Our target was an addiction module antidote protein, with this sequence: MSGETYTPWDSAEFLDDDEARIEYLKAALAENDPEFFAKAVGNVARAMGMTTVARGAQLGRPSLYKSLSGERDPRLGTVMRVLDALGVRLTVAPGSV

The starting design was an 85-residue minibinder: SRLWRNPKGRKLLIAKKANFQKAVALIVTLDILFAQSKKAGGIDKREIEKRIKALIKELKETFAIIAKLKAQIKALKKELGIPDN

In silico complex, binder last:
């Protein structure tokens, strides 16, 4: 978007409605990589507003950033609380190859 | 729904979903490529960055198609008296 220099890639720029967010998370989860998925959840949280999401998940903003940085394997409970704050529910389906 | 019963509406919805799914796949691939580019060096990094540039161009084109389809759907809803919600 910047015309003077490239800006770092930030997928949050493309996650501006509920359908985009849900399909993005489904695609990221299909990679079967917990740290990658945590990063993807963080991208959605930034798109929706980190302060609002942190409040909804009952986490401090620093804890939210650390948990969703993609540098760690987050606790499942943390991921579920954040997803709930995003209006997203996990479900299970048969796997595919 | 009334939009799905309309043949033009159904075609527009199918095209929008296909392009939307393509856009999501590109975004995820770009996330992966940017992470790989950060760790790579030399020739490998240059090749990854070349692919990133191509995929960003494809993503922009895909979003342009989605925007056009959204406008066509909105116009058809208005023609058919279907609320936008």
């Amino acid at each position: 978007m910047s015309g003077e220099t490239y800006t770092p890639w930030d997928s949050a720029e493309f996650l501006d409605d509920d359908e985009a967010r849900i399909e993005y998370l489904k695609a990221a989860l299909a990679e079967n990589d917990p740290e990658f998925f945590a990063k993807a959840v963080g991208n959605v949280a930034r798109a929706m507003g980190m302060t609002t999401v942190a409040r909804g998940a009952q986490l401090g903003r620093p804890s939210l950033y650390k948990s969703l940085s993609g540098e760690r394997d987050p606790r499942l409970g943390t991921v579920m609380r954040v997803l709930d704050a995003l209006g997203v529910r996990l479900t299970v389906a048969p796997g595919s190859v | 729904s009334r939009l799905w019963r309309n043949p033009k509406g159904r075609k527009l919805l199918i095209a929008k979903k296909a392009n939307f799914q393509k856009a999501v796949a590109l975004i995820v691939t770009l996330d992966i490529l940017f992470a790989q580019s950060k760790k790579a060096g030399g020739i490998d990094k240059r090749e990854i960055e070349k692919r990133i540039k191509a995929l960003i161009k494809e993503l922009k084109e895909t979003f342009a198609i989605i925007a056009k389809l959204k406008a066509q759907i909105k116009a058809l809803k208005k023609e058919l008296g279907i609320p936008d919600n």

The site on the target combined the aromatic side chains of W9, F14, Y24 and F36 with polar neighbours such as S11, E19, E23 and E31. The binder's first helix met it with F20, V24, I27, V28, L30, D31, I32 and F34, while its second helix supplied L59 and F63. Every structure and outcome here was computed, and none was checked by experiment. Each design was compared with the parent sequence, meaning the best one up to that point.

## Design 1: K53→P/F63→V

When K53→P/F63→V was introduced into the starting sequence, predicted binding improved. Binder position 53 made no lasting contact with the target as either lysine or proline. At position 63, the smaller valine rested against target F14, as phenylalanine had. These contacts did not explain the gain, and neither mutation could be credited alone. Both were carried forward.

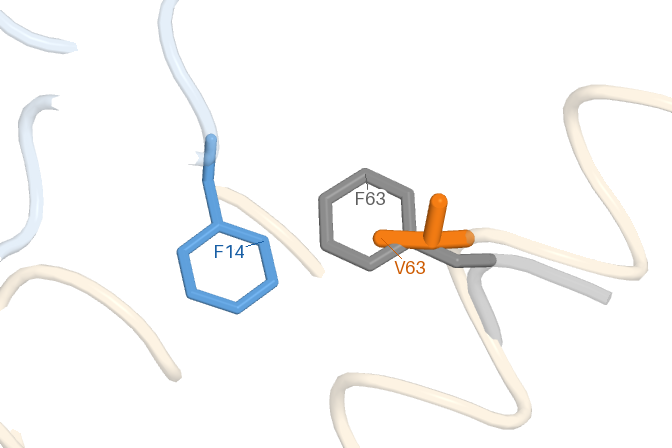
F63→V beside target F14, with the old side chain in gray, the new one in orange and the target in blue. Only one of the repeated predictions is pictured each time, with dashes for its possible hydrogen bonds; the text follows the consensus of the predictions, so the two can differ.

## Design 2: L30→Y/E49→F

Introducing L30→Y/E49→F lowered the binder's predicted affinity. The tyrosine kept leucine's contact with target W9 and added a hydrogen bond to its backbone, while position 49 had no steady partner before or after. But binder D31 lost its hydrogen bond to W9, binder F34 lost touch with it too, and contacts around target F14 were rearranged. The new bond may have cost more than it provided, and we kept the parent sequence.

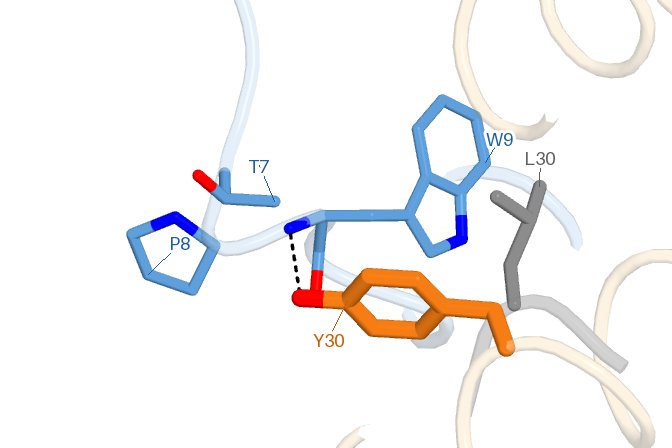
L30→Y with target T7, P8 and W9.

## Design 3: I27→W/L59→V

Next came I27→W/L59→V, and predicted affinity fell sharply. In the parent sequence, I27 sat against target S11, F14 and Y24, and L59 against target W9 and F14. The variant could not be placed reliably on the target. Tryptophan may have been too bulky, or valine too short, but the pair did not let us separate those possibilities.

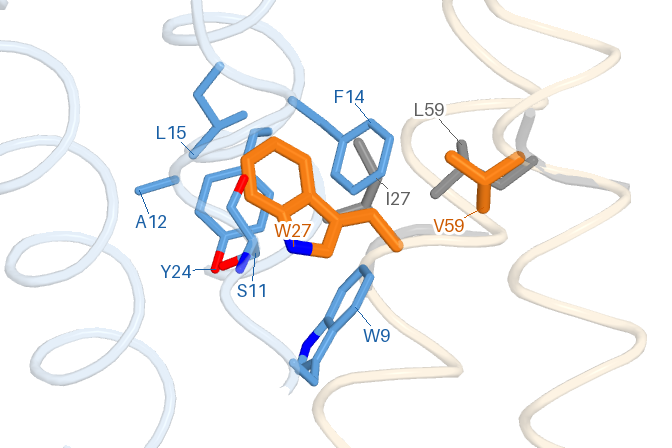
I27→W/L59→V laid onto the parent's pose, among target residues including W9, S11, F14 and Y24.

## Design 4: L30→F

One would expect the L30→F variant to bind more weakly than the parent sequence. Phenylalanine still touched target W9, but that tryptophan again lost its hydrogen bond to binder D31 and its contact with binder F34. This time a single mutation reproduced the rearrangement seen with tyrosine, suggesting that a ring at position 30 disturbed the fit of its neighbours. Leucine stayed.

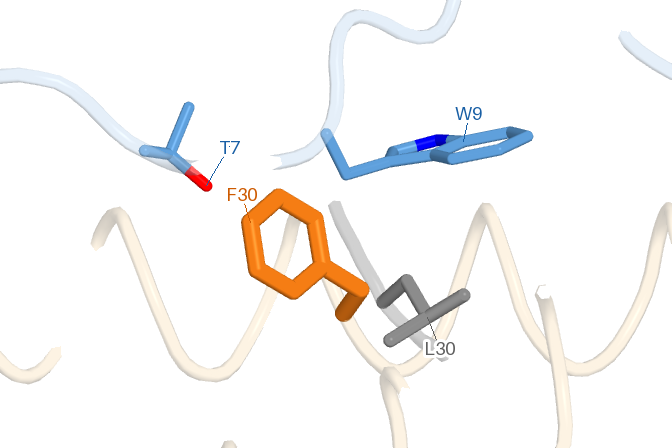
L30→F next to target T7 and W9.

## Design 5: K38→I

Basically, K38→I left predicted binding where it was. The lysine had only grazed target E71, and isoleucine found no regular partner. Opposite charges can attract, but so marginal an encounter probably contributed little. The mutation was not kept.

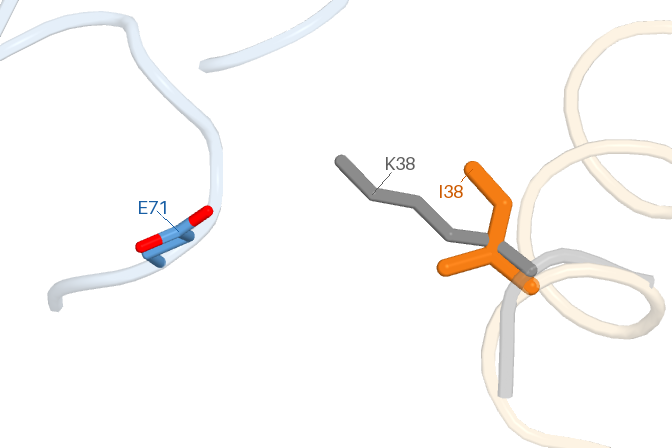
K38→I shown with target E71.

## Design 6: I52→M

The I52→M variant was predicted to bind more tightly than the parent sequence. Isoleucine had made no sustained contact from this spot on the second helix, whereas methionine reached target T7 and W9. Elsewhere, binder I56 gained contact with target W9, binder K60 with target F14, and binder D31 settled against target Y24. Methionine's longer, flexible chain plausibly closed a gap that branched isoleucine could not span. This became the parent sequence.

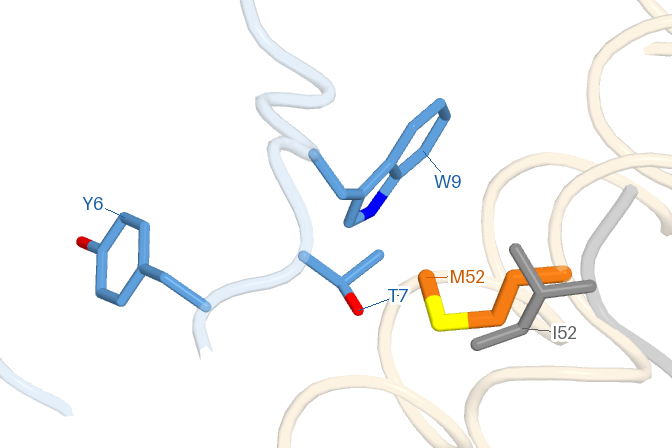
I52→M alongside target Y6, T7 and W9.

## Design 7: V24→L/I27→E

When V24→L/I27→E went into the parent sequence, predicted binding declined steeply. Binder V24 had leaned on target E23, and binder I27 on target F14 and Y24; afterwards, no dependable arrangement of the complex emerged. Burying a charge between aromatic rings is usually costly, which made the glutamate a likely cause, although the larger leucine could also have interfered.

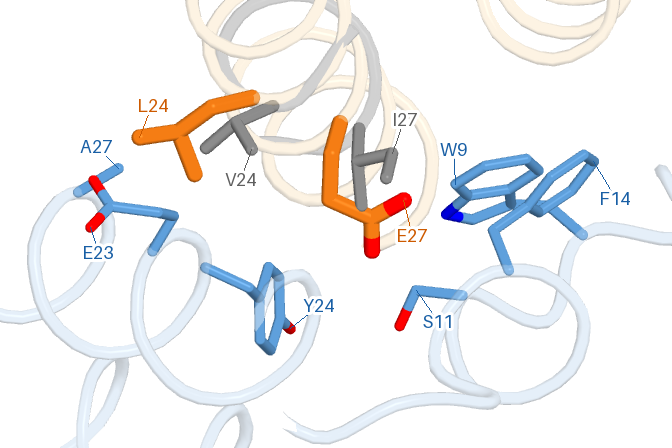
V24→L/I27→E laid onto the parent's pose, with target residues including F14, E23 and Y24.

## Design 8: V28→Y/M52→V

Introducing V28→Y/M52→V greatly reduced the computed affinity. Binder V28 had nestled among target Y24, A27, E31 and F36. Tyrosine instead met target E31, D33 and F36, and the binder shifted, losing the hydrogen bond from its D31 to target W9. Meanwhile, valine at position 52 gave up methionine's contacts with target T7 and W9. Crowding at one position and lost reach at the other may both have contributed.

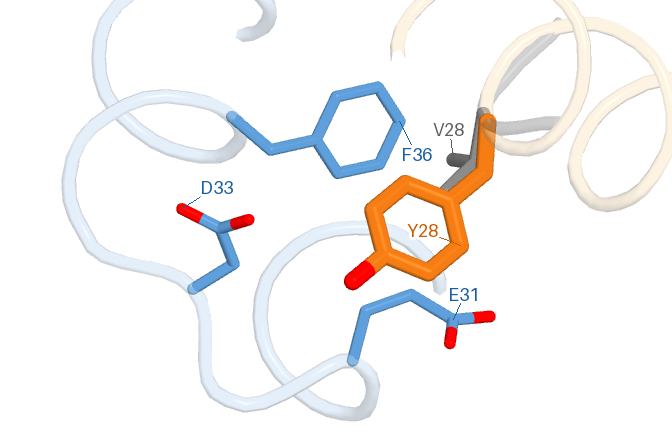
V28→Y near target E31, D33 and F36, with the old binder laid onto the new pose.

## Design 9: I27→L

With I27→L, the predicted affinity worsened. Isoleucine had contacted target F14 and Y24, and leucine touched both of those plus target W9 and S11. So the contacts alone did not account for the loss. The two side chains have the same size but branch differently, and this spot may have preferred the shape of isoleucine, which we retained.

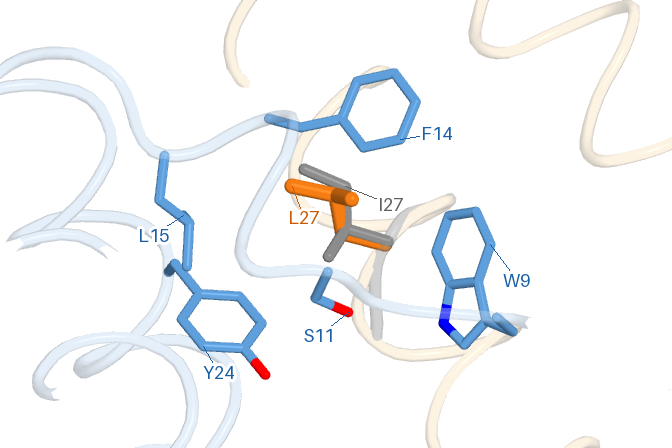
I27→L among target W9, S11, F14, L15 and Y24.

## Design 10: I27→Q

We would expect the I27→Q variant to bind far more weakly than the parent sequence. Glutamine formed a hydrogen bond to target S11 and stayed against target Y24, but lost target F14. The binder moved, and its D31 no longer bonded to S11. A polar group here apparently sacrificed hydrophobic packing and may have competed with the aspartate for the same partner.

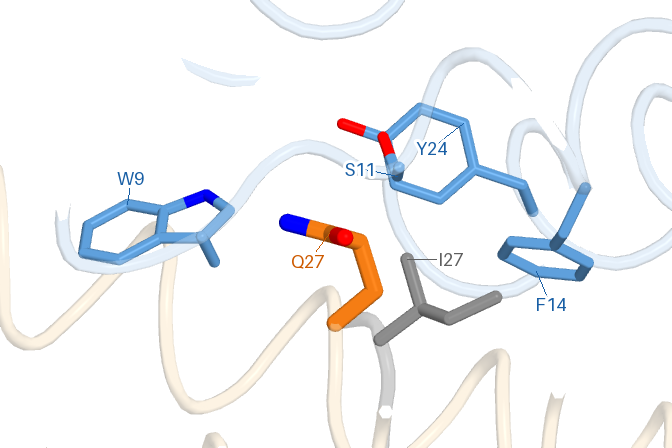
I27→Q with target W9, S11, F14 and Y24.

## Design 11: I32→M

In essence, I32→M made no difference to modelled binding. Both side chains lay against target F36, and an added contact between binder V63 and target F14 brought no evident benefit. Position 32 seemed to accept either hydrophobic residue, and the parent sequence stood.

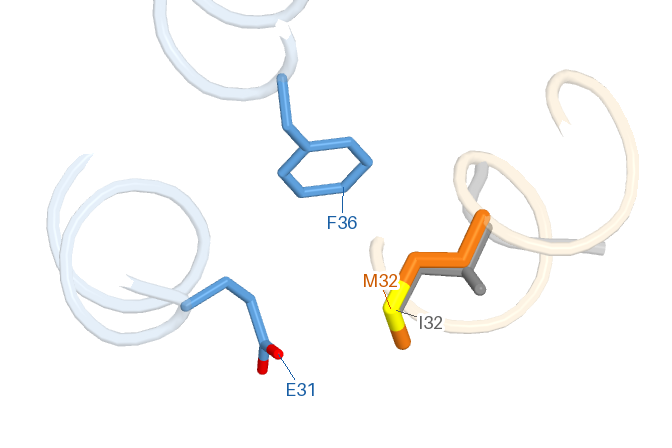
I32→M beside target E31 and F36.

## Design 12: K45→T/L59→K

The K45→T/L59→K variant was predicted to bind much less tightly than the parent sequence. Position 45 lost only a glancing contact with target T5. Position 59 lost its packing against target W9 and F14, with lysine merely brushing target D10. The binder changed position, and its D31 lost hydrogen bonds to target W9 and S11. Putting a charge beside those rings was the likelier cause, though it was not tested alone.

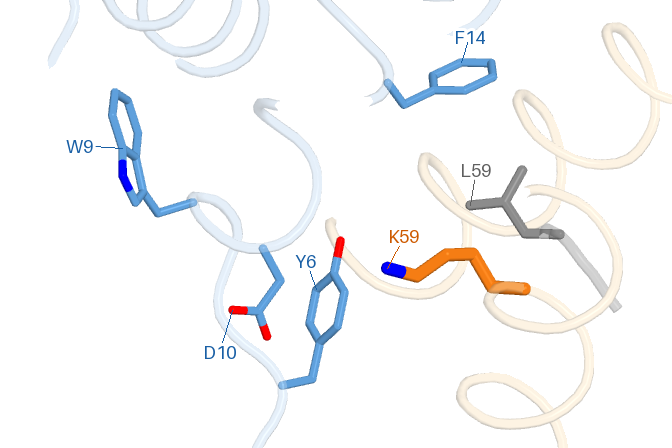
L59→K with target Y6, W9, D10 and F14.

## Design 13: V24→A

When V24→A was introduced, predicted binding improved by a large margin. Valine had touched target E23, while the smaller alanine touched both target E23 and Y24. Binder F20 gained contact with target D17, and binder Q21 with target E23. The gain came even though binder K17 approached the like-charged target K26 and binder D31 lost some packing against target Y24. Trimming the side chain probably let the binder's helix sit more snugly against the target's. We carried this mutation forward.

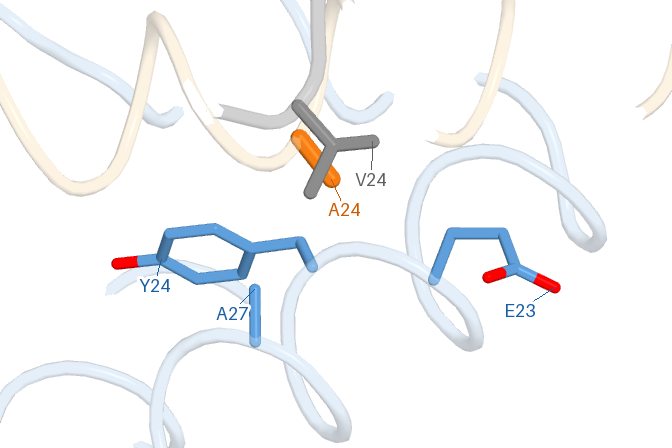
V24→A facing target E23, Y24 and A27.

## Design 14: F20→Y

Introducing F20→Y kept predicted affinity about the same. Tyrosine preserved the ring's contacts with target D17, E19 and A20 and added a hydrogen bond to D17. Such a bond can yield little when both partners must give up water to form it, which may have happened here. Phenylalanine remained in the parent sequence.

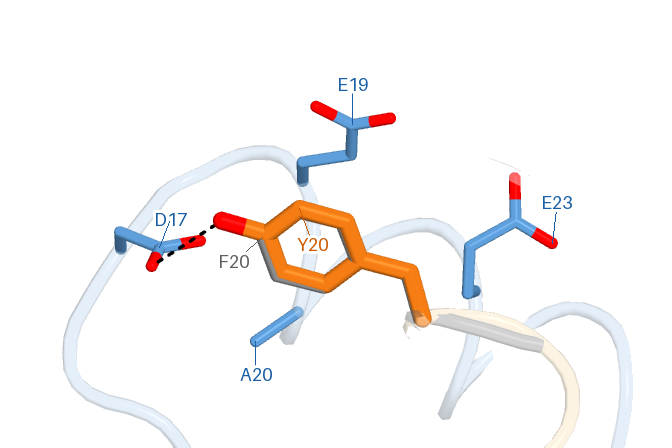
F20→Y near target D17, E19, A20 and E23.

## Design 15: I56→S

Then came I56→S, and computed affinity held steady. Isoleucine had rested against target W9, whereas the small, polar serine made no persistent contact. That contact appeared dispensable, perhaps because other binder residues also covered the tryptophan. The parent sequence was unchanged.

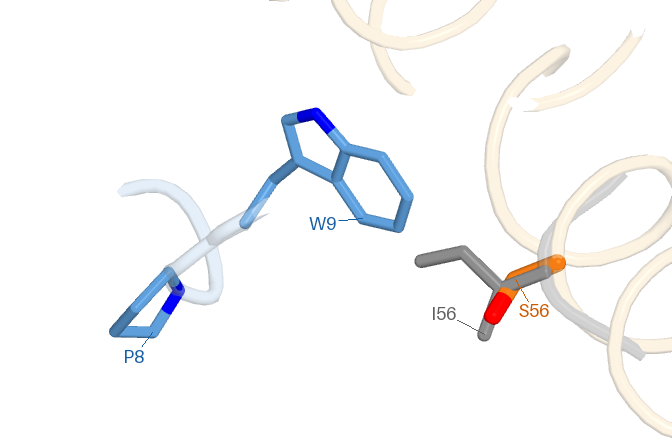
I56→S beside target P8 and W9.

## Design 16: A24→H

One would expect the A24→H variant to bind far more weakly than the parent sequence. Histidine kept the contacts with target E23 and Y24 and formed a hydrogen bond to the backbone of target A20. However, binder F20 parted from target D17, and binder Q21 from target E23, undoing contacts that had arrived with alanine. Bulk here probably held the binder and target helices apart, and alanine stayed.

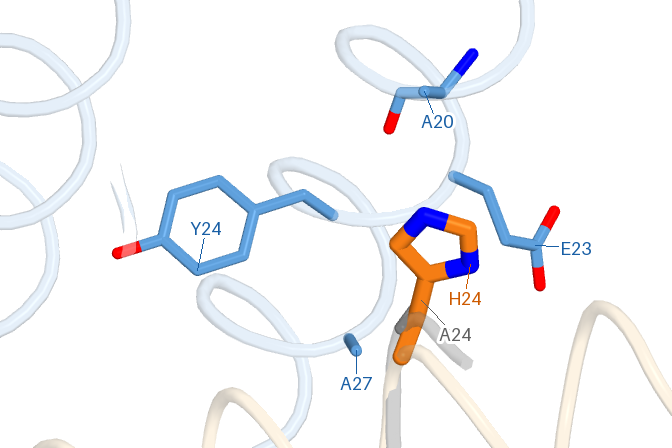
A24→H opposite target A20, E23, Y24 and A27.

## Design 17: M52→I/I56→Y

Basically, M52→I/I56→Y moved predicted binding neither up nor down. Restoring isoleucine at position 52 removed its contacts with target T7 and W9, while tyrosine at 56 kept target W9 and also reached target F14. A gain may have offset a loss, but the tyrosine was never tested alone. Neither mutation was kept.

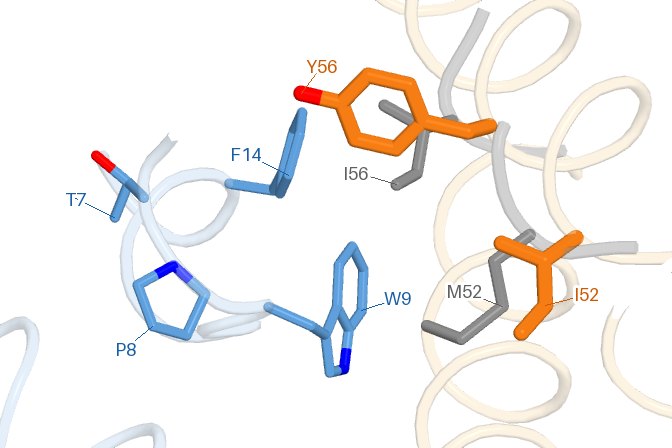
M52→I/I56→Y with target T7, P8, W9 and F14.

## What this target wanted

The best design was design 13, carrying V24→A/I52→M/K53→P/F63→V and predicted to bind far better than the start: SRLWRNPKGRKLLIAKKANFQKAAALIVTLDILFAQSKKAGGIDKREIEKRMPALIKELKETVAIIAKLKAQIKALKKELGIPDN

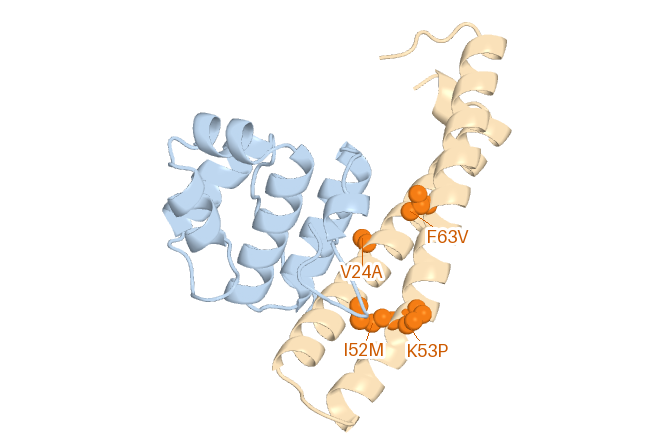
The final complex, with the target in pale blue, the binder in pale orange and the side chains that differ from the start as orange spheres.

The predictions favored a close-fitting hydrophobic face, with binder I27, V28, L30, I32, F34 and L59 covering target W9, F14, Y24 and F36. Within that face, binder D31 formed hydrogen bonds to target W9, S11 and Y24. Nearby, binder F20 lay over target D17, E19 and A20, and binder K16, K17 and K70 made salt bridges with target E19, E23 and D17, respectively.

The clearest preferences in the binder were for a small alanine at 24, isoleucine at 27, leucine over an aromatic ring at 30, and methionine's reach at 52. Positions 20, 32, 38 and 56 tolerated the single substitutions tried. The predictions argued against bulk at 24 and polarity at 27, and, less certainly because the mutations came in pairs, against large rings at 27 or 28 and a shorter or charged residue at 59. Throughout, they favored preserving the fit of neighbouring residues over adding a hydrogen bond that disturbed it.